Scientist: The target is ADP-ribose pyrophosphatase from Streptococcus: MIFHNGAVCVLAVTDEQKLILVKQYRKAIEAVSYEIPAGKLEVGENTDPVAAALRELEEETAYTGKLELLYDFYSAIGFCNEKLKLYRASDLTKVENPRPQDEDETLEVLEVSLEEAKELIQSGHICDAKTIMAVQYWELQKK

The starting nanobody, numbered sequentially along its chain, is: QVQLVESGGGLVQPGRSLRLSCAASGYGTRFKRMAWYRQAPGKQRELVASIRRRGRTYYADSVKGRFTISRDNGKNTVYLQMNSLKPEDTAVYYCNVEEDDYWGQGTQVTVSS

Colleague: Every structure and binding effect we discuss is computed, not measured.

Scientist: What happens when the binder takes two mutations, arginine 53 to leucine in CDR2 and glutamate 98 to leucine in CDR3?

Colleague: Predicted affinity rises, and both enter the baseline. Arg53 hydrogen-bonds to the backbone of the target's Glu60 and lies against Glu108, whereas Leu53 rests on the target loop of Glu105, Thr106 and Leu107. Position 98 trades a hydrogen bond to the target's Gln24 for packing against Tyr25 and Lys27. Added nonpolar contact may help, but this step cannot divide the credit.

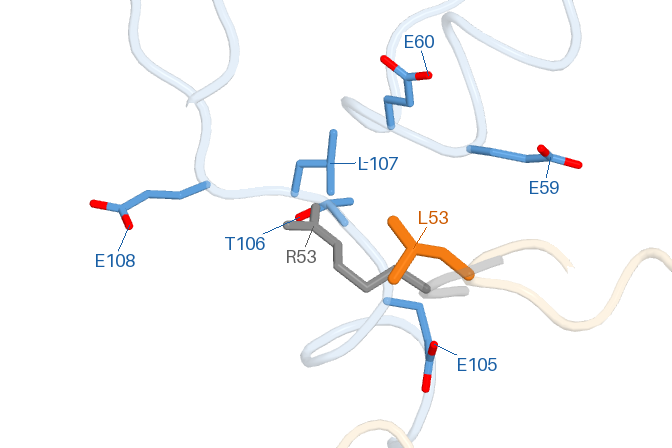
Arginine 53 to leucine near Glu60 and Glu105 to Glu108, with the old side chain gray, the new one orange and target residues blue. Throughout, dashed lines are the polar contacts of just the one model drawn; some don't hold up in repeat predictions, and the text doesn't count them.

Scientist: And tyrosine 58 to histidine, in CDR2?

Colleague: That brings a predicted gain, so His58 is carried forward. The tyrosine leans on the target's Glu42, while the smaller histidine hydrogen-bonds to the backbone of neighboring Val43. A directed polar contact seems to suit this spot better.

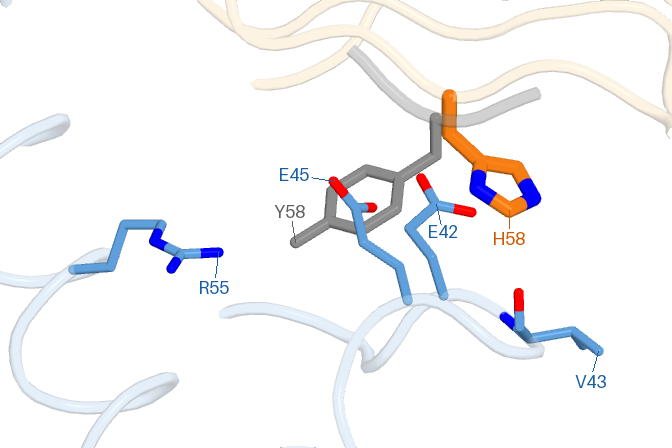
Tyrosine 58 to histidine, with the target's Glu42, Val43, Glu45 and Arg55.

Scientist: How about glutamate 99 to asparagine with tyrosine 102 to leucine, both in CDR3?

Colleague: Predicted binding is much weaker, and the baseline stands. Glu99 hydrogen-bonds through its backbone to the target's Lys40, which Asn99 hardly reaches. Leu102 still touches the target's Lys27, as the tyrosine does. Losing an acid beside a lysine could be costly, though so could losing the aromatic ring.

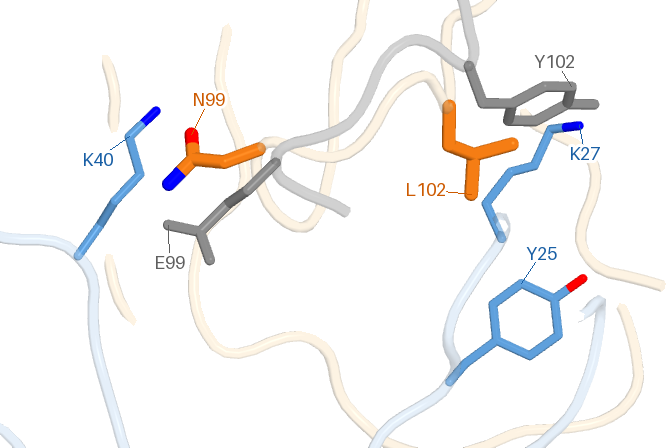
Glutamate 99 to asparagine and tyrosine 102 to leucine, with the target's Tyr25, Lys27 and Lys40.

Scientist: What about phenylalanine 31 to isoleucine in CDR1, with arginine 54 to valine in CDR2?

Colleague: The pair outperforms the baseline in silico, and both are kept. Phe31 only grazes the target's Leu107, and Ile31 has no lasting partner. Arg54 lies against the target's Glu59 and Glu105, and Val54 retains just Glu59. Meanwhile, the binder's Thr29 gains packing on Tyr25 and a hydrogen bond to Glu108. The benefit may come indirectly, from how CDR1 settles, and neither mutation can claim it alone.

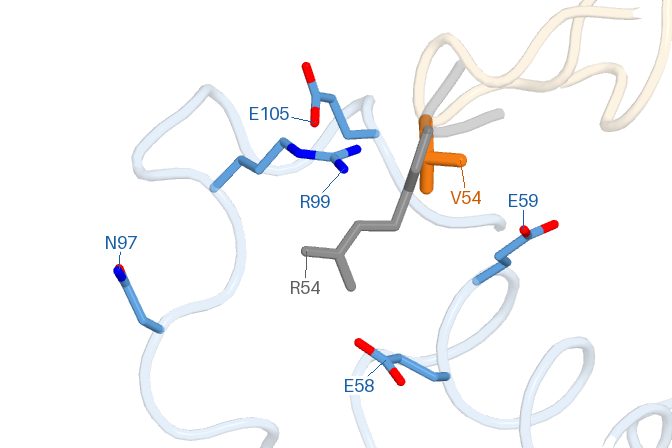
Arginine 54 to valine, with target residues including Glu58, Glu59 and Glu105.

Scientist: Suppose CDR3 swaps its acids: glutamate 99 to aspartate and aspartate 100 to glutamate.

Colleague: Predicted affinity is essentially unchanged, so neither is adopted. Asp99 still touches the target's Lys40 but lacks the salt bridge Glu99 makes in this baseline. Glu100 goes beyond Asp100's contact with the target's Lys27, reaching Arg26 and hydrogen-bonding to the backbone of Lys27 and Ala28. The gains and losses may cancel.

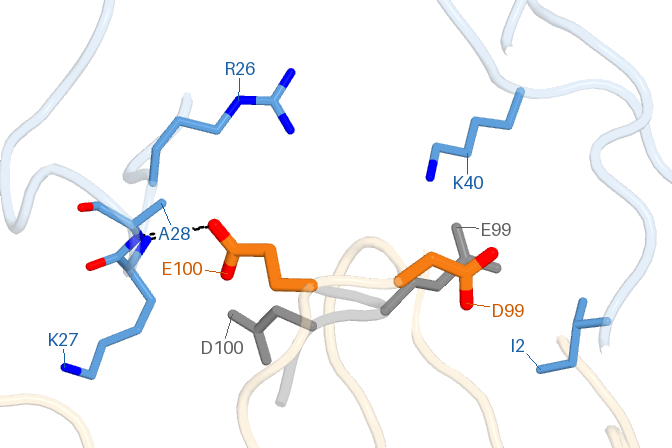
Glutamate 99 to aspartate and aspartate 100 to glutamate, with the target's Arg26, Lys27, Ala28 and Lys40.

Scientist: And glycine 28 to alanine in CDR1, together with leucine 98 to tyrosine?

Colleague: There is a large predicted loss, and both are dropped. Ala28, like the glycine, only brushes the target. Tyr98 gives up the leucine's contact with the target's Tyr25 and lies against Lys40 instead. The binder's Thr29 also loses its hydrogen bond to Glu108. Either mutation could be responsible.

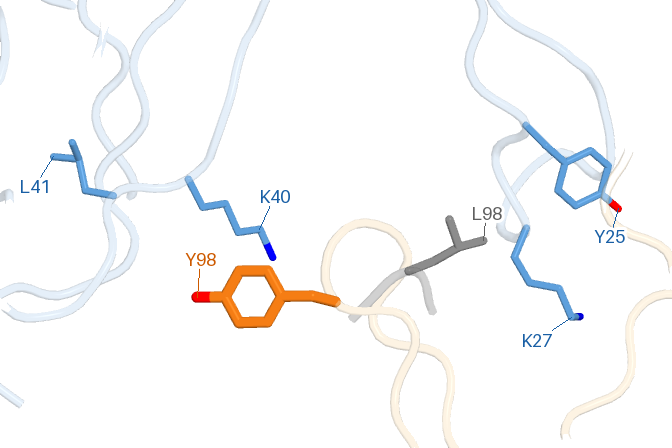
Leucine 98 to tyrosine, with the target's Tyr25, Lys27, Lys40 and Leu41.

Scientist: What if leucine 98 to tyrosine comes with tyrosine 102 to glutamine?

Colleague: This underperforms in silico, so the baseline stays. Tyr98 again leaves the target's Tyr25, and now scarcely meets Lys40. Gln102 keeps the contact with the target's Lys27 and adds a hydrogen bond, but the binder's Val2 loses that lysine. The shared mutation casts suspicion on a bulky ring at 98 without isolating it.

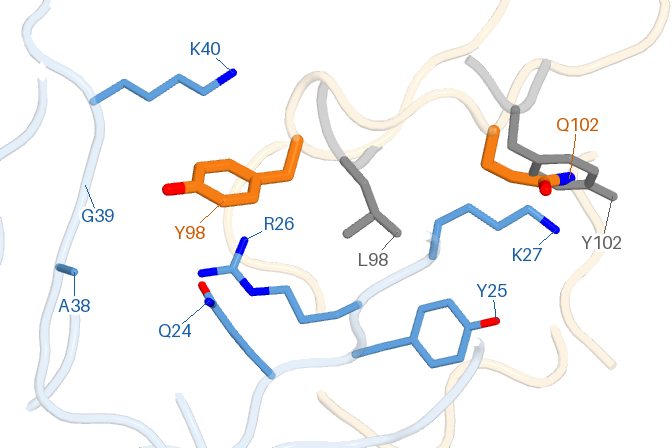
Leucine 98 to tyrosine and tyrosine 102 to glutamine, with target residues including Tyr25, Lys27 and Lys40.

Scientist: What does glycine 28 to alanine do alone?

Colleague: Predicted affinity falls, and Gly28 remains. Its faint contacts with the target's Val32 and Glu108 become equally faint ones with Tyr25 and Val32. Next door, the binder's Thr29 and Arg30 both lose Glu108. Glycine may allow a backbone shape that positions them. The loss is smaller than with Tyr98 included, suggesting that the tyrosine adds its own cost.

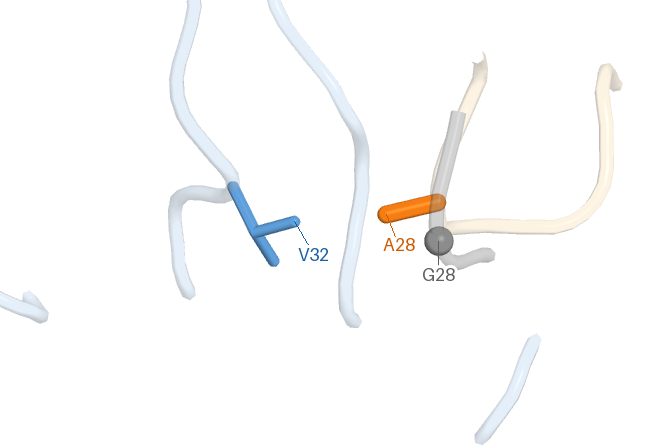
Glycine 28 to alanine, beside the target's Val32.

Scientist: How does leucine 53 to serine fare with asparagine 96 to valine, in CDR3?

Colleague: Predicted binding is far weaker, and neither is kept. Ser53 holds none of the leucine's contacts with the target's Glu105, Thr106 and Leu107, and the binder shifts position. Residue 96 has no steady target contact in either form. Serine is probably too small to cover that loop, although Val96 could disturb the nanobody itself.

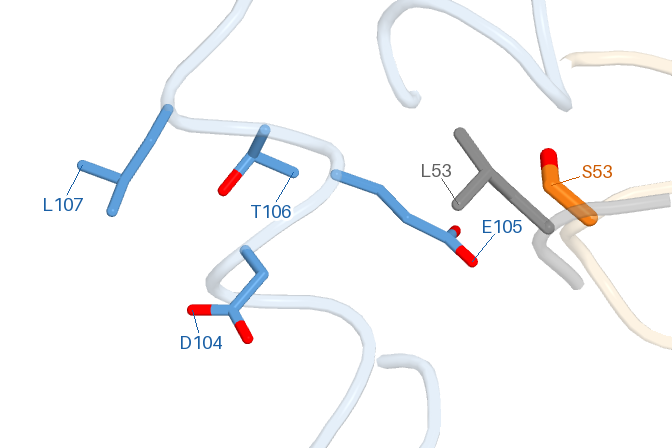
Leucine 53 to serine, with the target's Asp104, Glu105, Thr106 and Leu107.

Scientist: And the step from glycine 28 to leucine?

Colleague: Predicted affinity falls sharply, so it is set aside. Leu28 does settle against the target's Tyr25 and Val32, more contact than glycine offers. But the binder's Thr29 loses its Tyr25 packing and Glu108 hydrogen bond, and Arg30 leaves Leu107. Taken with alanine, this suggests that a larger side chain here displaces its neighbors more.

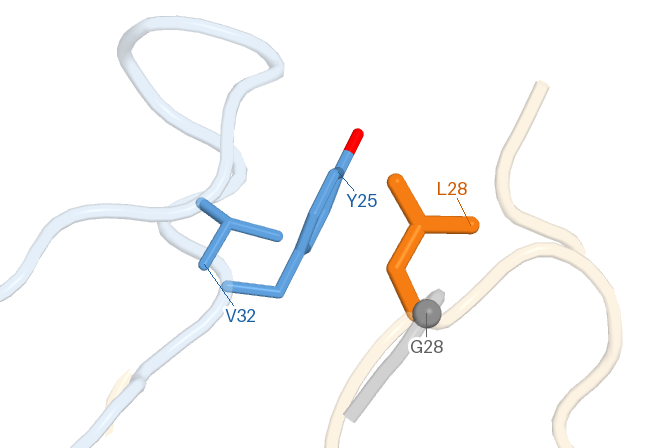
Glycine 28 to leucine, with the target's Tyr25 and Val32.

Scientist: What about aspartate 100 to leucine?

Colleague: It underperforms badly in silico, and Asp100 stays. The aspartate sits against the target's Lys27. With leucine, no reliable placement of the binder emerges, so there are no new contacts to read. An acid plausibly suits this basic stretch, which also fits the tolerance of Glu100.

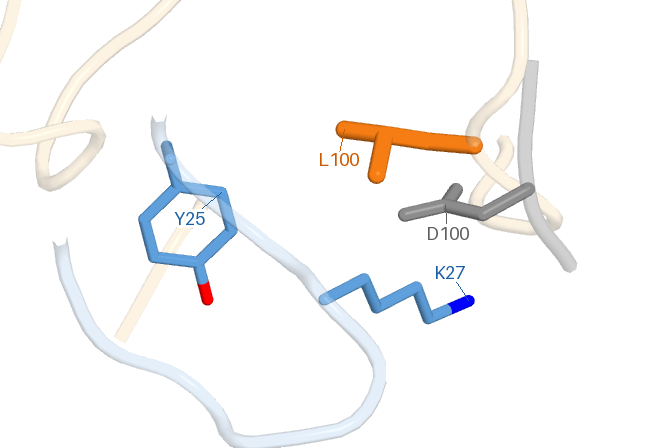
Aspartate 100 to leucine, with the target's Tyr25 and Lys27.

Scientist: And leucine 53 to tyrosine plus aspartate 100 to tyrosine?

Colleague: The predicted loss is large, leaving the baseline in place. Leu53's hold on the target's Glu105 to Leu107 and Asp100's contact with Lys27 give way to an uncertain binding arrangement. Since replacing Asp100 alone can have that effect, this says little about tyrosine at 53.

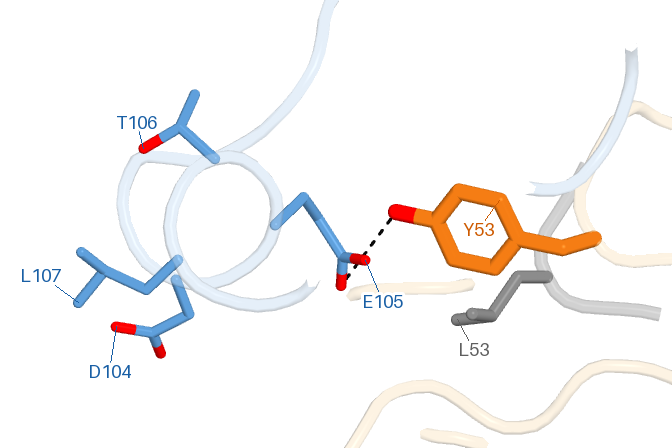
Leucine 53 to tyrosine, with the target's Asp104, Glu105, Thr106 and Leu107.

Scientist: What comes of glycine 28 to alanine with arginine 30 to tyrosine, in CDR1?

Colleague: Predicted binding is much weaker, and both are discarded. Arg30 hydrogen-bonds to the backbone of the target's Glu103 and Thr106 and lies along Asp104, Leu107 and Glu108. Tyr30 only rests on Glu105 and Thr106, Ala28 meets Tyr25, and the binder moves. The drop exceeds that of Ala28 alone, so this acidic loop probably prefers arginine's positive charge and multiple hydrogen-bond donors.

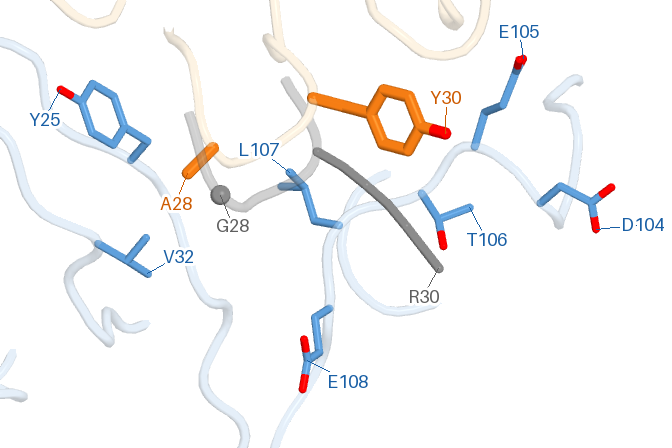
Arginine 30 to tyrosine and glycine 28 to alanine, with the target's Tyr25, Val32 and Asp104 to Glu108.

Scientist: And lysine 32 to threonine, also in CDR1?

Colleague: Predicted affinity falls steeply, so Lys32 is retained. It forms a salt bridge with Glu60 on a target helix, hydrogen-bonds to the backbone of Ala38 and touches Leu107. The threonine variant has no dependable docking position. A short, neutral side chain presumably cannot tie those parts together.

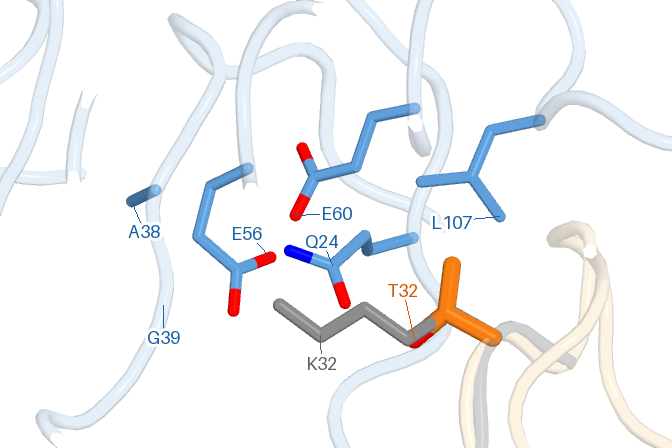
Lysine 32 to threonine, overlaid on the baseline's pose, with target residues including Ala38, Glu60 and Leu107.

Scientist: How about tyrosine 27 to leucine in CDR1, with glutamate 99 to isoleucine?

Colleague: They give a large predicted loss and are left out. Leu27 still contacts the target's Tyr25. Ile99 touches the target's Lys40 but cannot form a salt bridge, and the binder is repositioned. Asp99 lacks that bridge too and is tolerated, so negative charge may matter more than the exact pairing. Leu27 could share the blame.

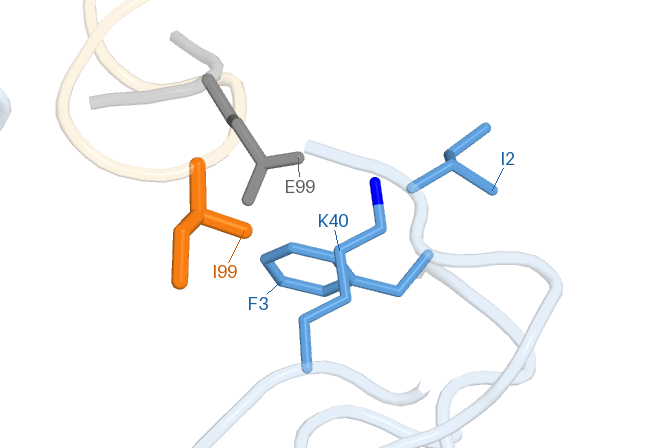
Glutamate 99 to isoleucine, with the target's Ile2, Phe3 and Lys40.

Scientist: What does the reversal, leucine 53 to arginine, do?

Colleague: Predicted binding is far weaker, and Leu53 stays. Arg53 gains a salt bridge with the target's Glu105 but abandons Thr106 and Leu107, while the binder's Thr29 loses several contacts. This single mutation supports leucine's value here: covering the loop seems worth more than pairing with one of its acids.

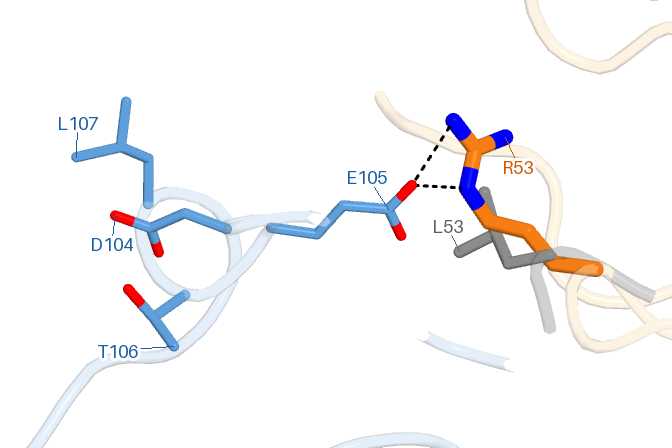
Leucine 53 to arginine, with the target's Asp104, Glu105, Thr106 and Leu107.

Scientist: And leucine 98 to aspartate?

Colleague: Predicted affinity holds about level, so the baseline is unchanged. Packing on the target's Tyr25 is replaced by a hydrogen bond to Gln24, like the one the original glutamate makes. Position 98 apparently needn't be hydrophobic, which hints that Leu53 supplies more of the first step's gain.

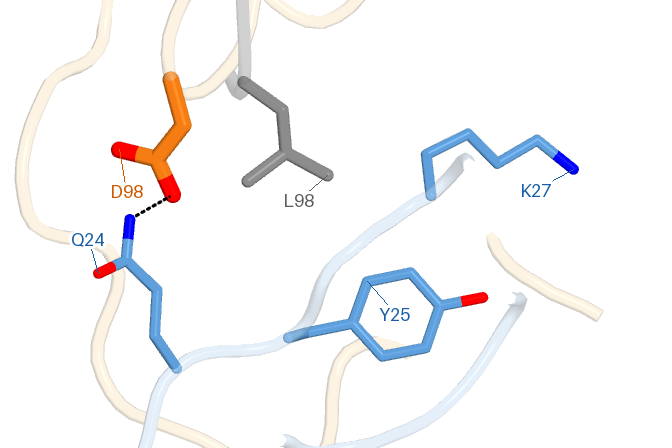
Leucine 98 to aspartate, with the target's Gln24, Tyr25 and Lys27.

Scientist: Which design is best overall?

Colleague: The baseline with Ile31, Leu53, Val54, His58 and Leu98. Its predicted binding is much stronger than the starting design's, though the modelled interface is only moderately confident: QVQLVESGGGLVQPGRSLRLSCAASGYGTRIKRMAWYRQAPGKQRELVASIRLVGRTHYADSVKGRFTISRDNGKNTVYLQMNSLKPEDTAVYYCNVLEDDYWGQGTQVTVSS

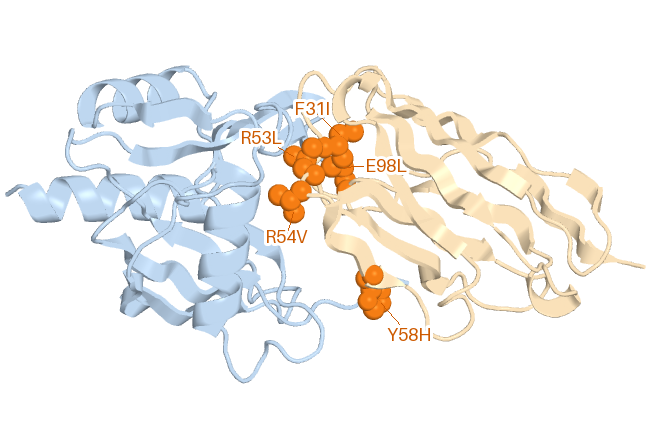
The whole final complex, with the target pale blue, the binder pale orange and mutated side chains as orange spheres.

Scientist: So what does this target want from a binder?

Colleague: The predictions favor long, positive side chains on its acidic face: the binder's Lys32 against Glu60, and Arg30 along the loop from Glu103 to Glu108. The binder's Arg52 and Arg56 also pair with glutamates, though neither is varied. Position 53 prefers leucine across the target's Glu105 to Leu107. Histidine is favored at 58, and Ile31 with Val54 as a pair. Acids suit the binder's 99 and 100, facing Lys40 and Lys27, while 98 accepts leucine or aspartate.

The predictions argue against enlarging the binder's Gly28, shortening Lys32, restoring Arg53 or making position 100 hydrophobic. Less certainly, since they come from paired steps, they disfavor tyrosine at 30 or 98, serine at 53 and a neutral residue at 99.